Binding a Mixed Greasy and Polar Patch on a VapC-Family Toxin

How does a small protein hold on to a surface that is neither properly greasy nor properly polar? That is the problem posed by this site on a VapC-family toxin from Lichenihabitans, the toxin half of a type II toxin-antitoxin system. Leucine, valine, isoleucine and alanine side chains offer oily contact, but a lysine, a histidine, serines and exposed backbone interrupt them. The binder is a nanobody, numbered sequentially along the chain. All structures and all changes in binding described here are computed, not measured, so whether any design really binds is unknown.

Target sequence: MKAVLIDTHALAWGLYASRRLSNVARTTIGEAENVFVSPASLYEMAHKVRLGKWPEMAPFLPNLIDELVEQGIEMVQLDAKICVLAGSMAWPHRDPFDRLLATTALSHAVPIVSADSIFDGIVSRIW
Starting nanobody, the first parent sequence: QVQLQESGGGLVQAGGSLRLSCAGSGRLSDMLVVAWFRQAPGKEREFVSSIRIRDGTTVYRDSVKGRFTIARDNAANAVYLQMNSLKPEDTAVYYCAALDEDTTELYWGQGTQVTVSS

This is the structural model for those sequences.
Amino acid sequence: MKAVLIDTHALAWGLYASRRLSNVARTTIGEAENVFVSPASLYEMAHKVRLGKWPEMAPFLPNLIDELVEQGIEMVQLDAKICVLAGSMAWPHRDPFDRLLATTALSHAVPIVSADSIFDGIVSRIW
Amino acid sequence: QVQLQESGGGLVQAGGSLRLSCAGSGRLSDMLVVAWFRQAPGKEREFVSSIRIRDGTTVYRDSVKGRFTIARDNAANAVYLQMNSLKPEDTAVYYCAALDEDTTELYWGQGTQVTVSS
Repeated sequence: MKAVLIDTHALAWGLYASRRLSNVARTTIGEAENVFVSPASLYEMAHKVRLGKWPEMAPFLPNLIDELVEQGIEMVQLDAKICVLAGSMAWPHRDPFDRLLATTALSHAVPIVSADSIFDGIVSRIW
Repeated sequence: QVQLQESGGGLVQAGGSLRLSCAGSGRLSDMLVVAWFRQAPGKEREFVSSIRIRDGTTVYRDSVKGRFTIARDNAANAVYLQMNSLKPEDTAVYYCAALDEDTTELYWGQGTQVTVSS
């Protein structure tokens, strides 16, 4: 597997070693030549922790960026064109974070590692 | 507005092959990505394959990898999906879609029926 984009929850489950990360996802991430993460996922994590909706992630936030660098995970850019495409793309799914991730995966021609089958409607999904 | 037209669908026996074609009213070589989707009766539309136009990078859903090949032909202004070793579960309406970076639009075709009998 050459390159993959990891969705927000799959990234988090990898960071805190959750059993919710599937064996296929774990193997795929470990064997990929490039593992990408979007800044939109980092915002989503921090946002949900601040709202009290994701306490398991809270201990990891202070060192998150350094940890991603240490693991060789590449942060893709959320450029203006990606953001506009995500907001306007003809896909009925409404979640803005998922739309940013889907547009990113589609534009980079990579599959997304995600447990959420909603992505099957727009990109290749590995789980 | 870019209009997309699929062709090449039909009825085929399991193990057979079909080649789908996607043509556009505008130049497909100007798109960021061209992709194939499919929708079986009573199911949600699902991604099949895509090609990034700039460099030819391809992506496939796992269930079609090794059996389907997406390719572009800029001279013919077309993108093709070669479907080999077809299975009954490949039966669906197949849609072409094109992602235009400049207009911020994902354009969709009308669909072409593929039916694989056992």

In the starting model, the binder's CDR3 lies along target Lys81, Val84, Leu85, Ser88 and Met89. Its CDR1 and CDR2 cover Leu106 to Ala109, and framework residues Phe37, Phe47 and Tyr60 meet the stretch from Asp120 to Ser124. Each round below asks what happens when the parent sequence changes.

What if three contact residues change together, as R52Y, T57I and L99H? In the parent sequence, CDR2 Arg52 packs on target His108 and hydrogen-bonds to its backbone, CDR2 Thr57 packs on Ala109, and CDR3 Leu99 packs on Leu106.
Result: The trio is predicted to be strongly deleterious, and the parent sequence stays. The model gives no trustworthy placement for the new side chains. Trading Arg52 for tyrosine removes a positive charge and Leu99 for histidine removes an oily contact, but the round cannot say which substitution matters.

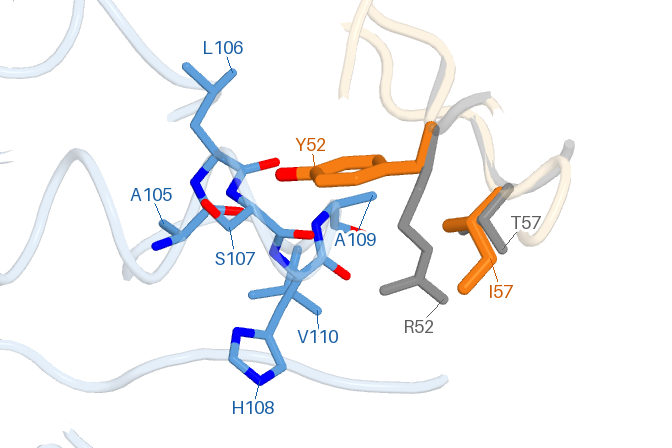
Close-up of R52Y and T57I laid onto the earlier pose, with the old side chains gray, the new ones orange and target residues including His108 and Ala109 blue. Here and below, any dashes link polar atoms that lie close in one sampled model; the description keeps to bonds found in a majority of the models.

What does L99T do by itself? Leu99, in CDR3, packs on target Leu106.
Result: This single substitution ranks far lower, and the parent sequence is kept. Again no reliable pose emerges. A likely reason is that threonine, smaller and more polar, offers less oily surface to Leu106.

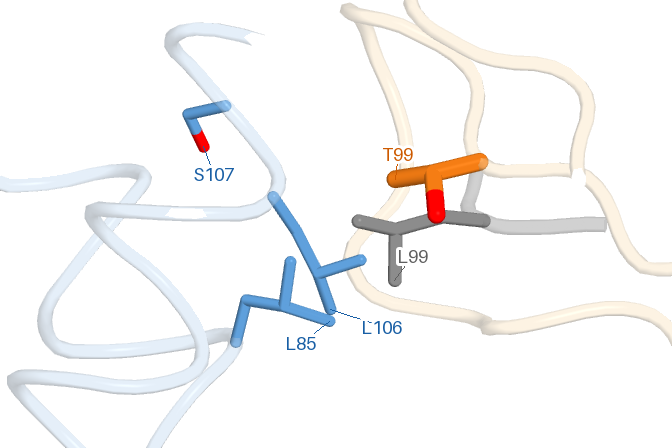
Close-up of L99T beside target residues Leu85, Leu106 and Ser107.

Can CDR3 become more hydrophobic, through E101A, D102L and L106I? Glu101 packs on target Lys81, Asp102 forms a salt bridge with the same lysine, and binder Leu106 packs on Met89.
Result: The set is expected to hurt badly, so the parent sequence does not change. No dependable contacts can be read from the model. Two acids facing a lysine are lost at once, which probably costs charge pairing, though the three effects cannot be separated.

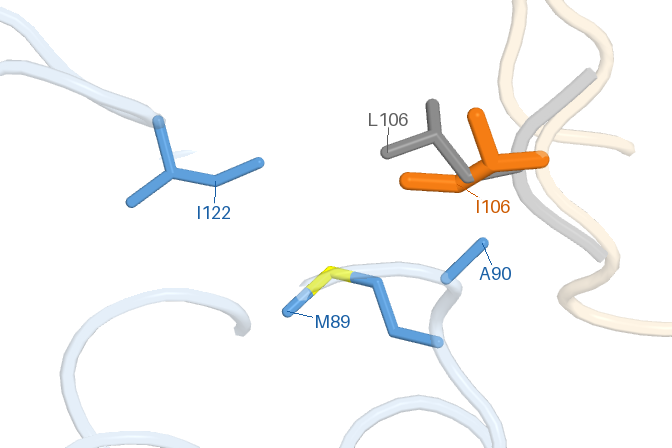
Close-up of L106I laid onto the earlier pose, near target residues Met89, Ala90 and Ile122.

What follows from R54S, T57R and E105K together? Arg54 has no lasting contact with the target, Thr57 packs on Ala109, and Glu105 only grazes Leu85.
Result: The combination is predicted to be beneficial and becomes the new parent sequence. Arg57 now packs on Ala109 and Val110 and hydrogen-bonds to the backbone of His108, while Leu99 gains Ser107. Arg52 loses its own bond to His108, and Thr104 loses one to Ser88. Arginine's longer reach plausibly explains the added contacts at position 57, but the gain belongs to the set.

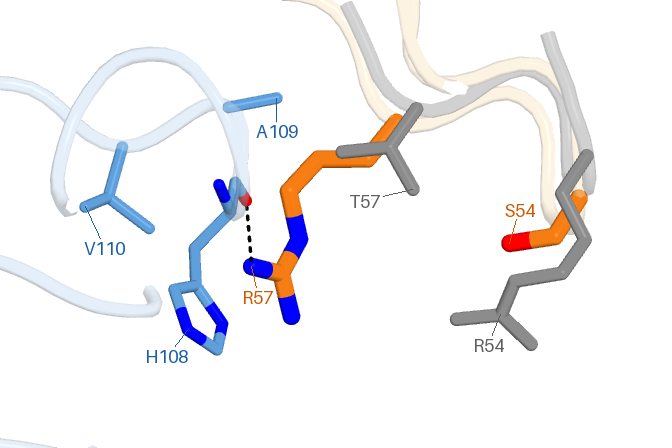
Close-up of T57R and R54S near target residues His108, Ala109 and Val110.

How does an aromatic ring fare at the tip of CDR3, in L106F? Binder Leu106 packs on target Met89 and target Leu106.
Result: The substitution outperforms the parent sequence in silico and is carried forward. Phe106 keeps Met89 and picks up Ile122. Val33 loses its contacts with target Leu106 and Ser107, and Arg57 loses its hydrogen bond to His108. The larger ring probably suits these oily neighbors well enough to outweigh those losses.

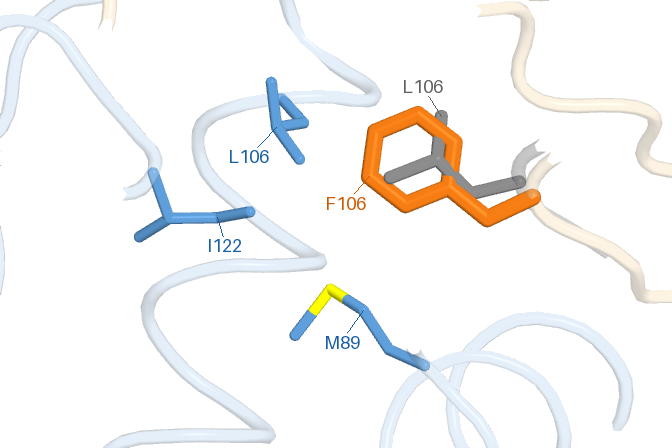
Close-up of L106F near target residues Met89, Leu106 and Ile122.

Does position 57 need its charge, or will R57I serve? In the current model, Arg57 packs on target Ala109 alone.
Result: The swap is predicted to be roughly neutral, and the parent sequence remains. Ile57 still packs on Ala109, and Arg52 regains its bond to the backbone of His108. An aliphatic side chain can likely cover an alanine about as well as arginine does.

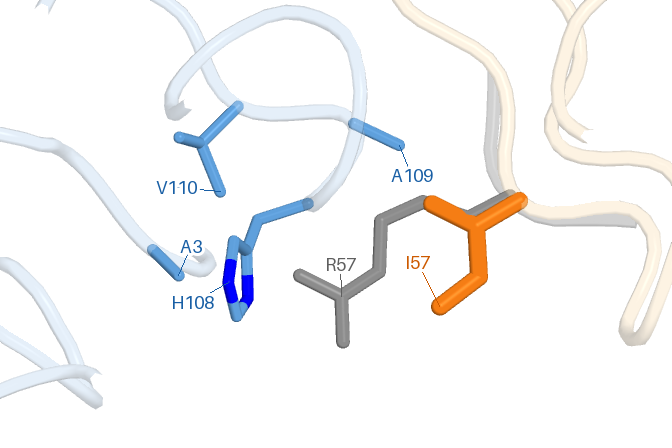
Close-up of R57I near target residues Ala3, His108, Ala109 and Val110.

What if an oily CDR1 residue becomes acidic, as in L32D? Leu32 packs on target Ser107.
Result: L32D is expected to help, and it joins the parent sequence. Asp32 itself holds no lasting contact. Around it, Val33 packs on Ser107, and Arg57 recovers both Val110 and the backbone of His108. Glu101 no longer packs on Lys81, but it also leaves the neighborhood of target Asp79, a like charge. Easing that repulsion may contribute; the contacts do not settle it.

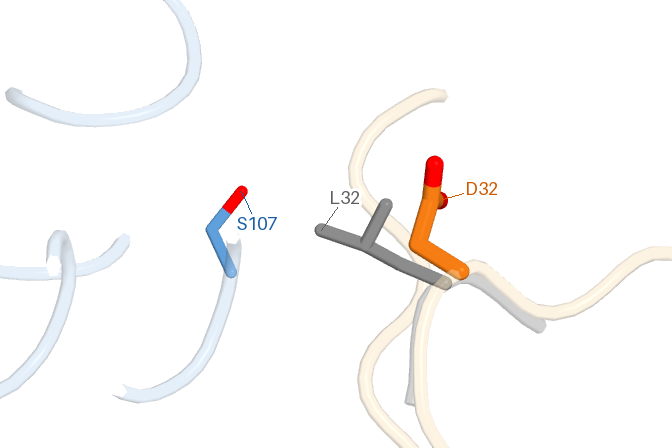
Close-up of L32D near target residue Ser107.

Would an aromatic residue suit position 57, through R57Y? Arg57 now packs on target Ala109 and Val110 and hydrogen-bonds to the backbone of His108.
Result: The variant ranks far lower, and the parent sequence stays. The modelled nanobody sits elsewhere on the toxin, with Tyr57 packing on target Ala17 and Arg26. Tyrosine lacks arginine's positive charge, but the contacts show only that the original site is abandoned, not why.

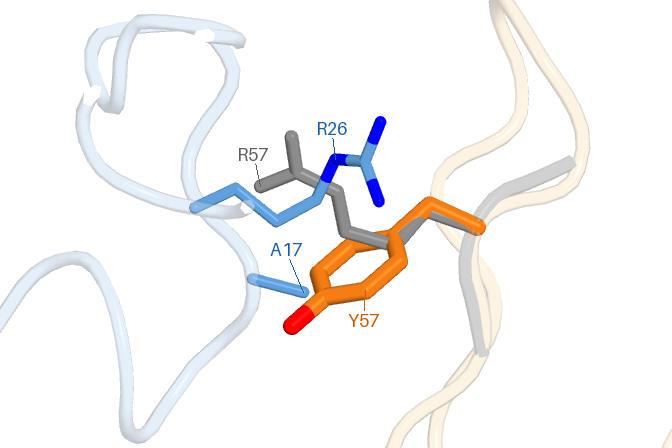
Close-up of R57Y near target residues Ala17 and Arg26, with the old binder laid onto the new pose.

Is there room for a longer side chain at position 59, as in V59M? Val59, in CDR2, packs on target Ala109 and Pro111.
Result: V59M underperforms in silico, and the parent sequence is retained. Met59 actually touches more, adding Val110 and Ser124. Meanwhile Val33 loses Ser107 and Arg57 loses Val110. The extra length probably crowds its neighbors, so more contact here does not mean a better prediction.

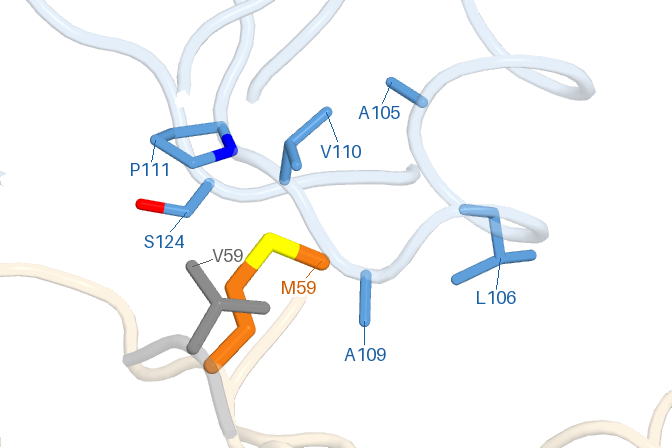
Close-up of V59M near target residues including Ala109, Val110, Pro111 and Ser124.

Can a large ring at position 53 find something to hold, in I53W? Ile53, in CDR2, has no steady contact with the target.
Result: The substitution is predicted to be neutral, so the parent sequence stands. Trp53 finds no steady partner either, although Val59 gains Val110. A side chain that misses the target probably has little to add, whatever its size.

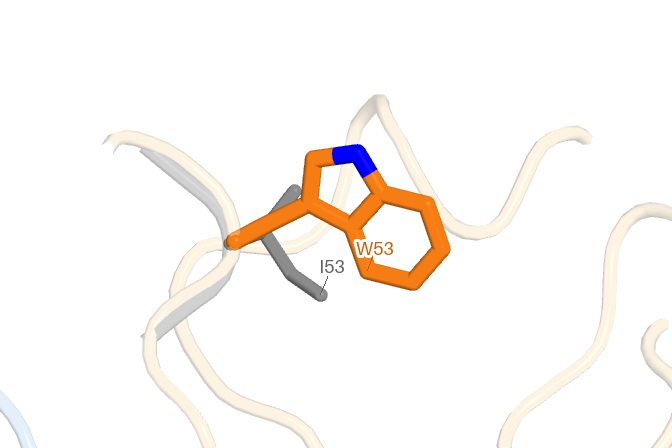
Close-up of I53W, where no target residue is close enough to be drawn.

What about one extra carbon at position 59, in V59L? The parent's Val59 packs on target Ala109 and Pro111.
Result: V59L is predicted to be strongly deleterious, and the parent sequence is unchanged. Leu59 gives up Ala109 for Val110 and Ser124. Val33 loses Ser107, Arg57 loses Val110, and Tyr60 loses its backbone hydrogen bond to Ser124. As with methionine, added bulk seems to disturb the surrounding fit.

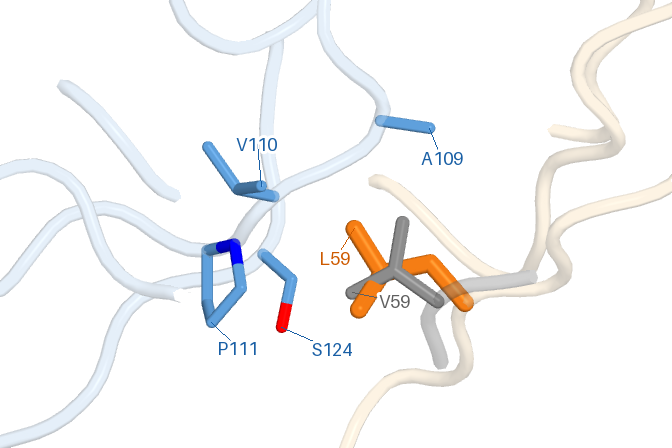
Close-up of V59L near target residues Ala109, Val110, Pro111 and Ser124.

What happens when all three loops change, through V33L, R52T and T104N? Val33 packs on target Ser107, Arg52 on His108, and Thr104 on Lys81, Val84 and Leu85.
Result: The trio is expected to hurt severely, and the parent sequence holds. The model commits to no placement. Shortening Arg52 to threonine removes both reach and charge, a plausible cost, but the others may matter as much.

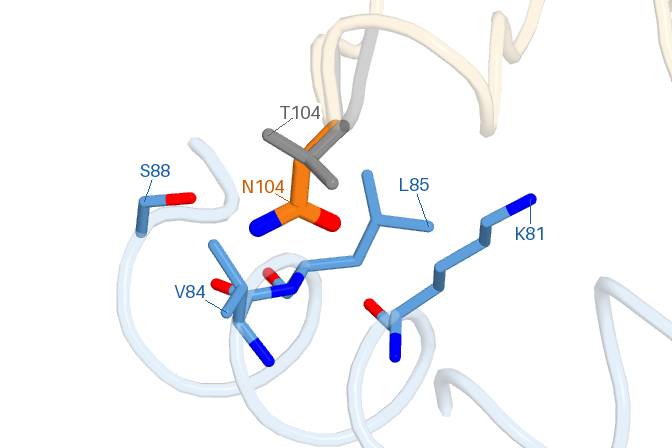
Close-up of T104N laid onto the earlier pose, near target residues Lys81, Val84, Leu85 and Ser88.

Can R57I, L99A and T104Y work together? Arg57 holds target His108, Ala109 and Val110; Leu99 packs on Leu85 and Ser107; Thr104 packs on Lys81, Val84 and Leu85.
Result: The combination ranks far below the parent sequence, which carries on. No believable pose is available. Cutting leucine to alanine likely sacrifices oily contact, in keeping with the earlier L99T, but blame cannot be divided among the three.

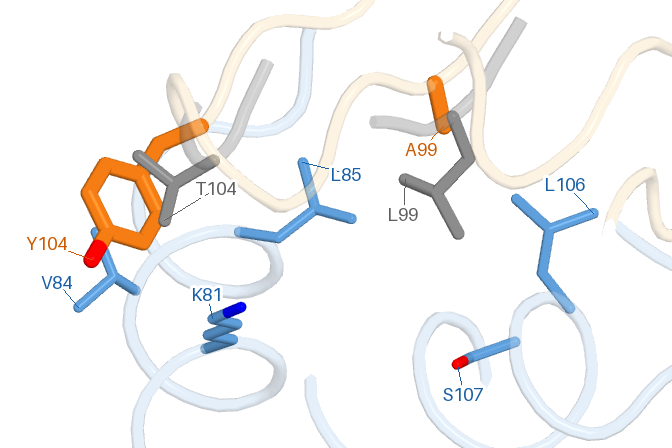
Close-up of T104Y and L99A near target residues including Lys81, Val84, Leu85 and Leu106.

I53W and an earlier R57I each leave the prediction about level. What if they are joined by D100N? Ile53 has no steady contact, Arg57 holds target His108, Ala109 and Val110, and Asp100 only brushes Leu85.
Result: Together they are predicted to be strongly deleterious, and the parent sequence stays. The pose shifts: Ile57 packs on Arg26, while Trp53 and Asn100 hold nothing steadily. Val33 and Leu99 lose Ser107, and Val59 loses Pro111. Losing the charge of Asp100 might matter, but so might the combination, or the changed background for R57I.

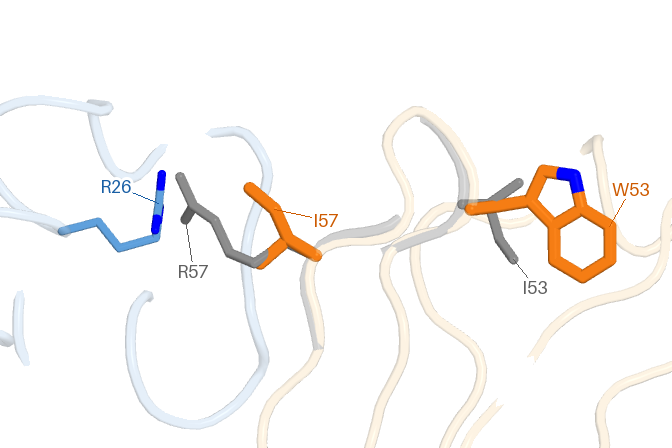
Close-up of R57I and I53W near target residue Arg26, with the old binder laid onto the new pose.

Does position 106 require a ring, or will F106N do? Phe106 now packs on target Leu106.
Result: F106N comes out about even in silico, and the parent sequence is kept. Asn106 only skims Ser88, Met89 and Ala90. Arg52 gains Ala109 and Trp108 gains Ala90, while Val33 loses Ser107 and Arg57 loses Val110 and its bond to His108. These gains and losses may offset one another, though the contacts do not prove it.

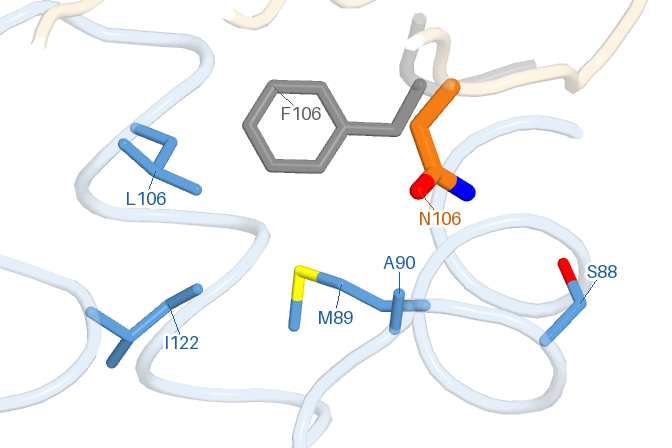
Close-up of F106N near target residues Ser88, Met89, Ala90, Leu106 and Ile122.

What do two large rings and a trimmed side chain do, in V33F, R57W and T104A? Val33 packs on target Ser107, Arg57 holds His108, Ala109 and Val110, and Thr104 packs on Lys81, Val84 and Leu85.
Result: The set is expected to hurt greatly, and the parent sequence remains. The binder is modelled in a different place: Phe33 packs on Tyr16 and Phe60, Trp57 on Gly14, Ala17, Leu21 and Arg26, and Ala104 merely nears Pro55 and Glu56. The new rings may favor other oily ground, but no single substitution can be singled out.

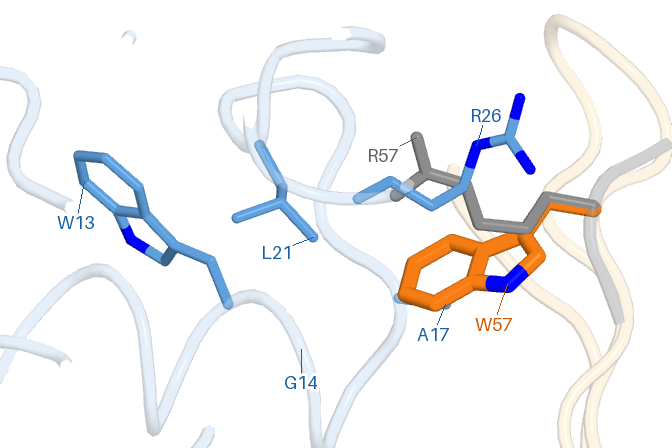
Close-up of R57W near target residues Trp13, Gly14, Ala17, Leu21 and Arg26, with the old binder laid onto the new pose.

Can proline stand in for arginine, in R52P? Arg52 packs on target His108.
Result: R52P ranks far lower, and the parent sequence persists. Pro52 packs on Ala109 instead. Phe37 gains Gly121 and Phe106 gains Met89 and Ile122, yet Val33 loses Ser107, Val59 loses Pro111 and Thr104 loses Lys81. Proline is short, rigid and uncharged, so it probably cannot replace arginine's reach to His108.

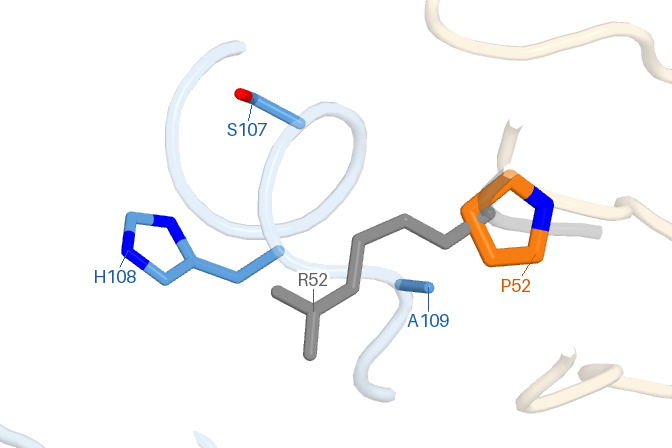
Close-up of R52P near target residues Ser107, His108 and Ala109.

What if R57I comes with E101F and F106L? Arg57 holds target His108, Ala109 and Val110; Glu101 packs on Leu85 and hydrogen-bonds to Ser107; Phe106 packs on target Leu106.
Result: The trio is predicted to be strongly deleterious, and the parent sequence is final. Ile57 keeps only Ala109, Phe101 packs on Ile82, Leu85 and Ser107, and Leu106 barely meets Leu85, Met89 and Ile122. Arg52 gains Ala109 and a bond to the backbone of His108, but Val33, Val59 and Thr104 lose Ser107, Pro111 and Lys81 respectively. Phenylalanine cannot replace the hydrogen bond from Glu101's side chain, one possible cost among several.

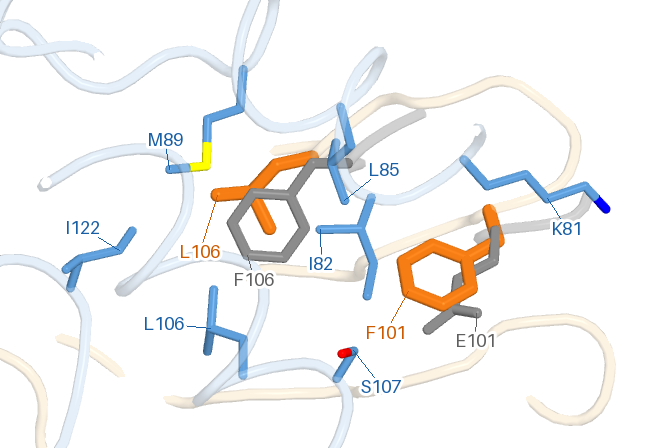
Close-up of E101F and F106L near target residues including Lys81, Leu85, Leu106 and Ser107.

The best design carries L32D, R54S, T57R, E105K and L106F, and is predicted to rank far higher than the starting nanobody.
Final sequence: QVQLQESGGGLVQAGGSLRLSCAGSGRLSDMDVVAWFRQAPGKEREFVSSIRISDGRTVYRDSVKGRFTIARDNAANAVYLQMNSLKPEDTAVYYCAALDEDTTKFYWGQGTQVTVSS

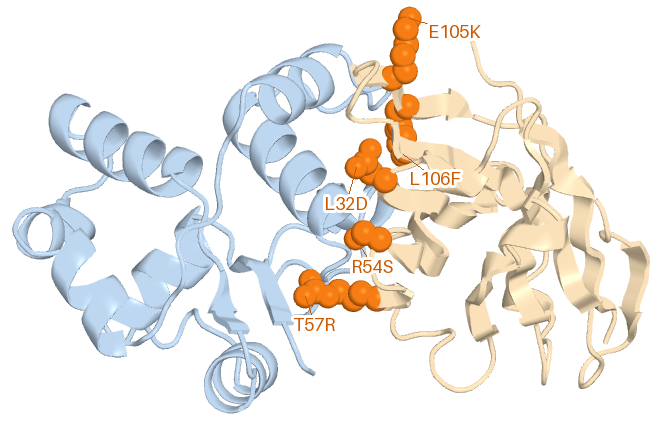
The whole final complex, with the target pale blue, the binder pale orange and the side chains that differ from the start shown as orange spheres.

What does this target want from a binder? The predictions favor a leucine at position 99, against target Leu85 and Ser107; threonine alone is costly there, and histidine and alanine appear only in poor combinations. They favor a compact valine at 59, beside Ala109 and Pro111, over methionine or leucine. Arginine at 52 suits His108, and proline is a poor substitute.

Position 57 calls for more care. Arginine reaches His108, Ala109 and Val110, and isoleucine is tolerated once, in an earlier background, but tyrosine is expected to hurt badly, and tryptophan fares poorly in company. At 106, phenylalanine improves on leucine, yet asparagine is nearly level with it, so a ring helps without being essential. Aspartate at 32 is favored despite touching nothing steadily.

Facing Lys81, keeping Asp102 is sensible, as is keeping Glu101 near Leu85 and Ser107 and Thr104 near Lys81, Val84 and Leu85. Their replacements were modelled only in groups, so that advice is tentative, as it is for Val33. Framework Phe47 and Tyr60 complete the interface along Asp120 to Ser124 and were never varied. Above all, the predictions warn against added bulk at 59, lost oily surface at 99, and judging a substitution by its number of contacts alone.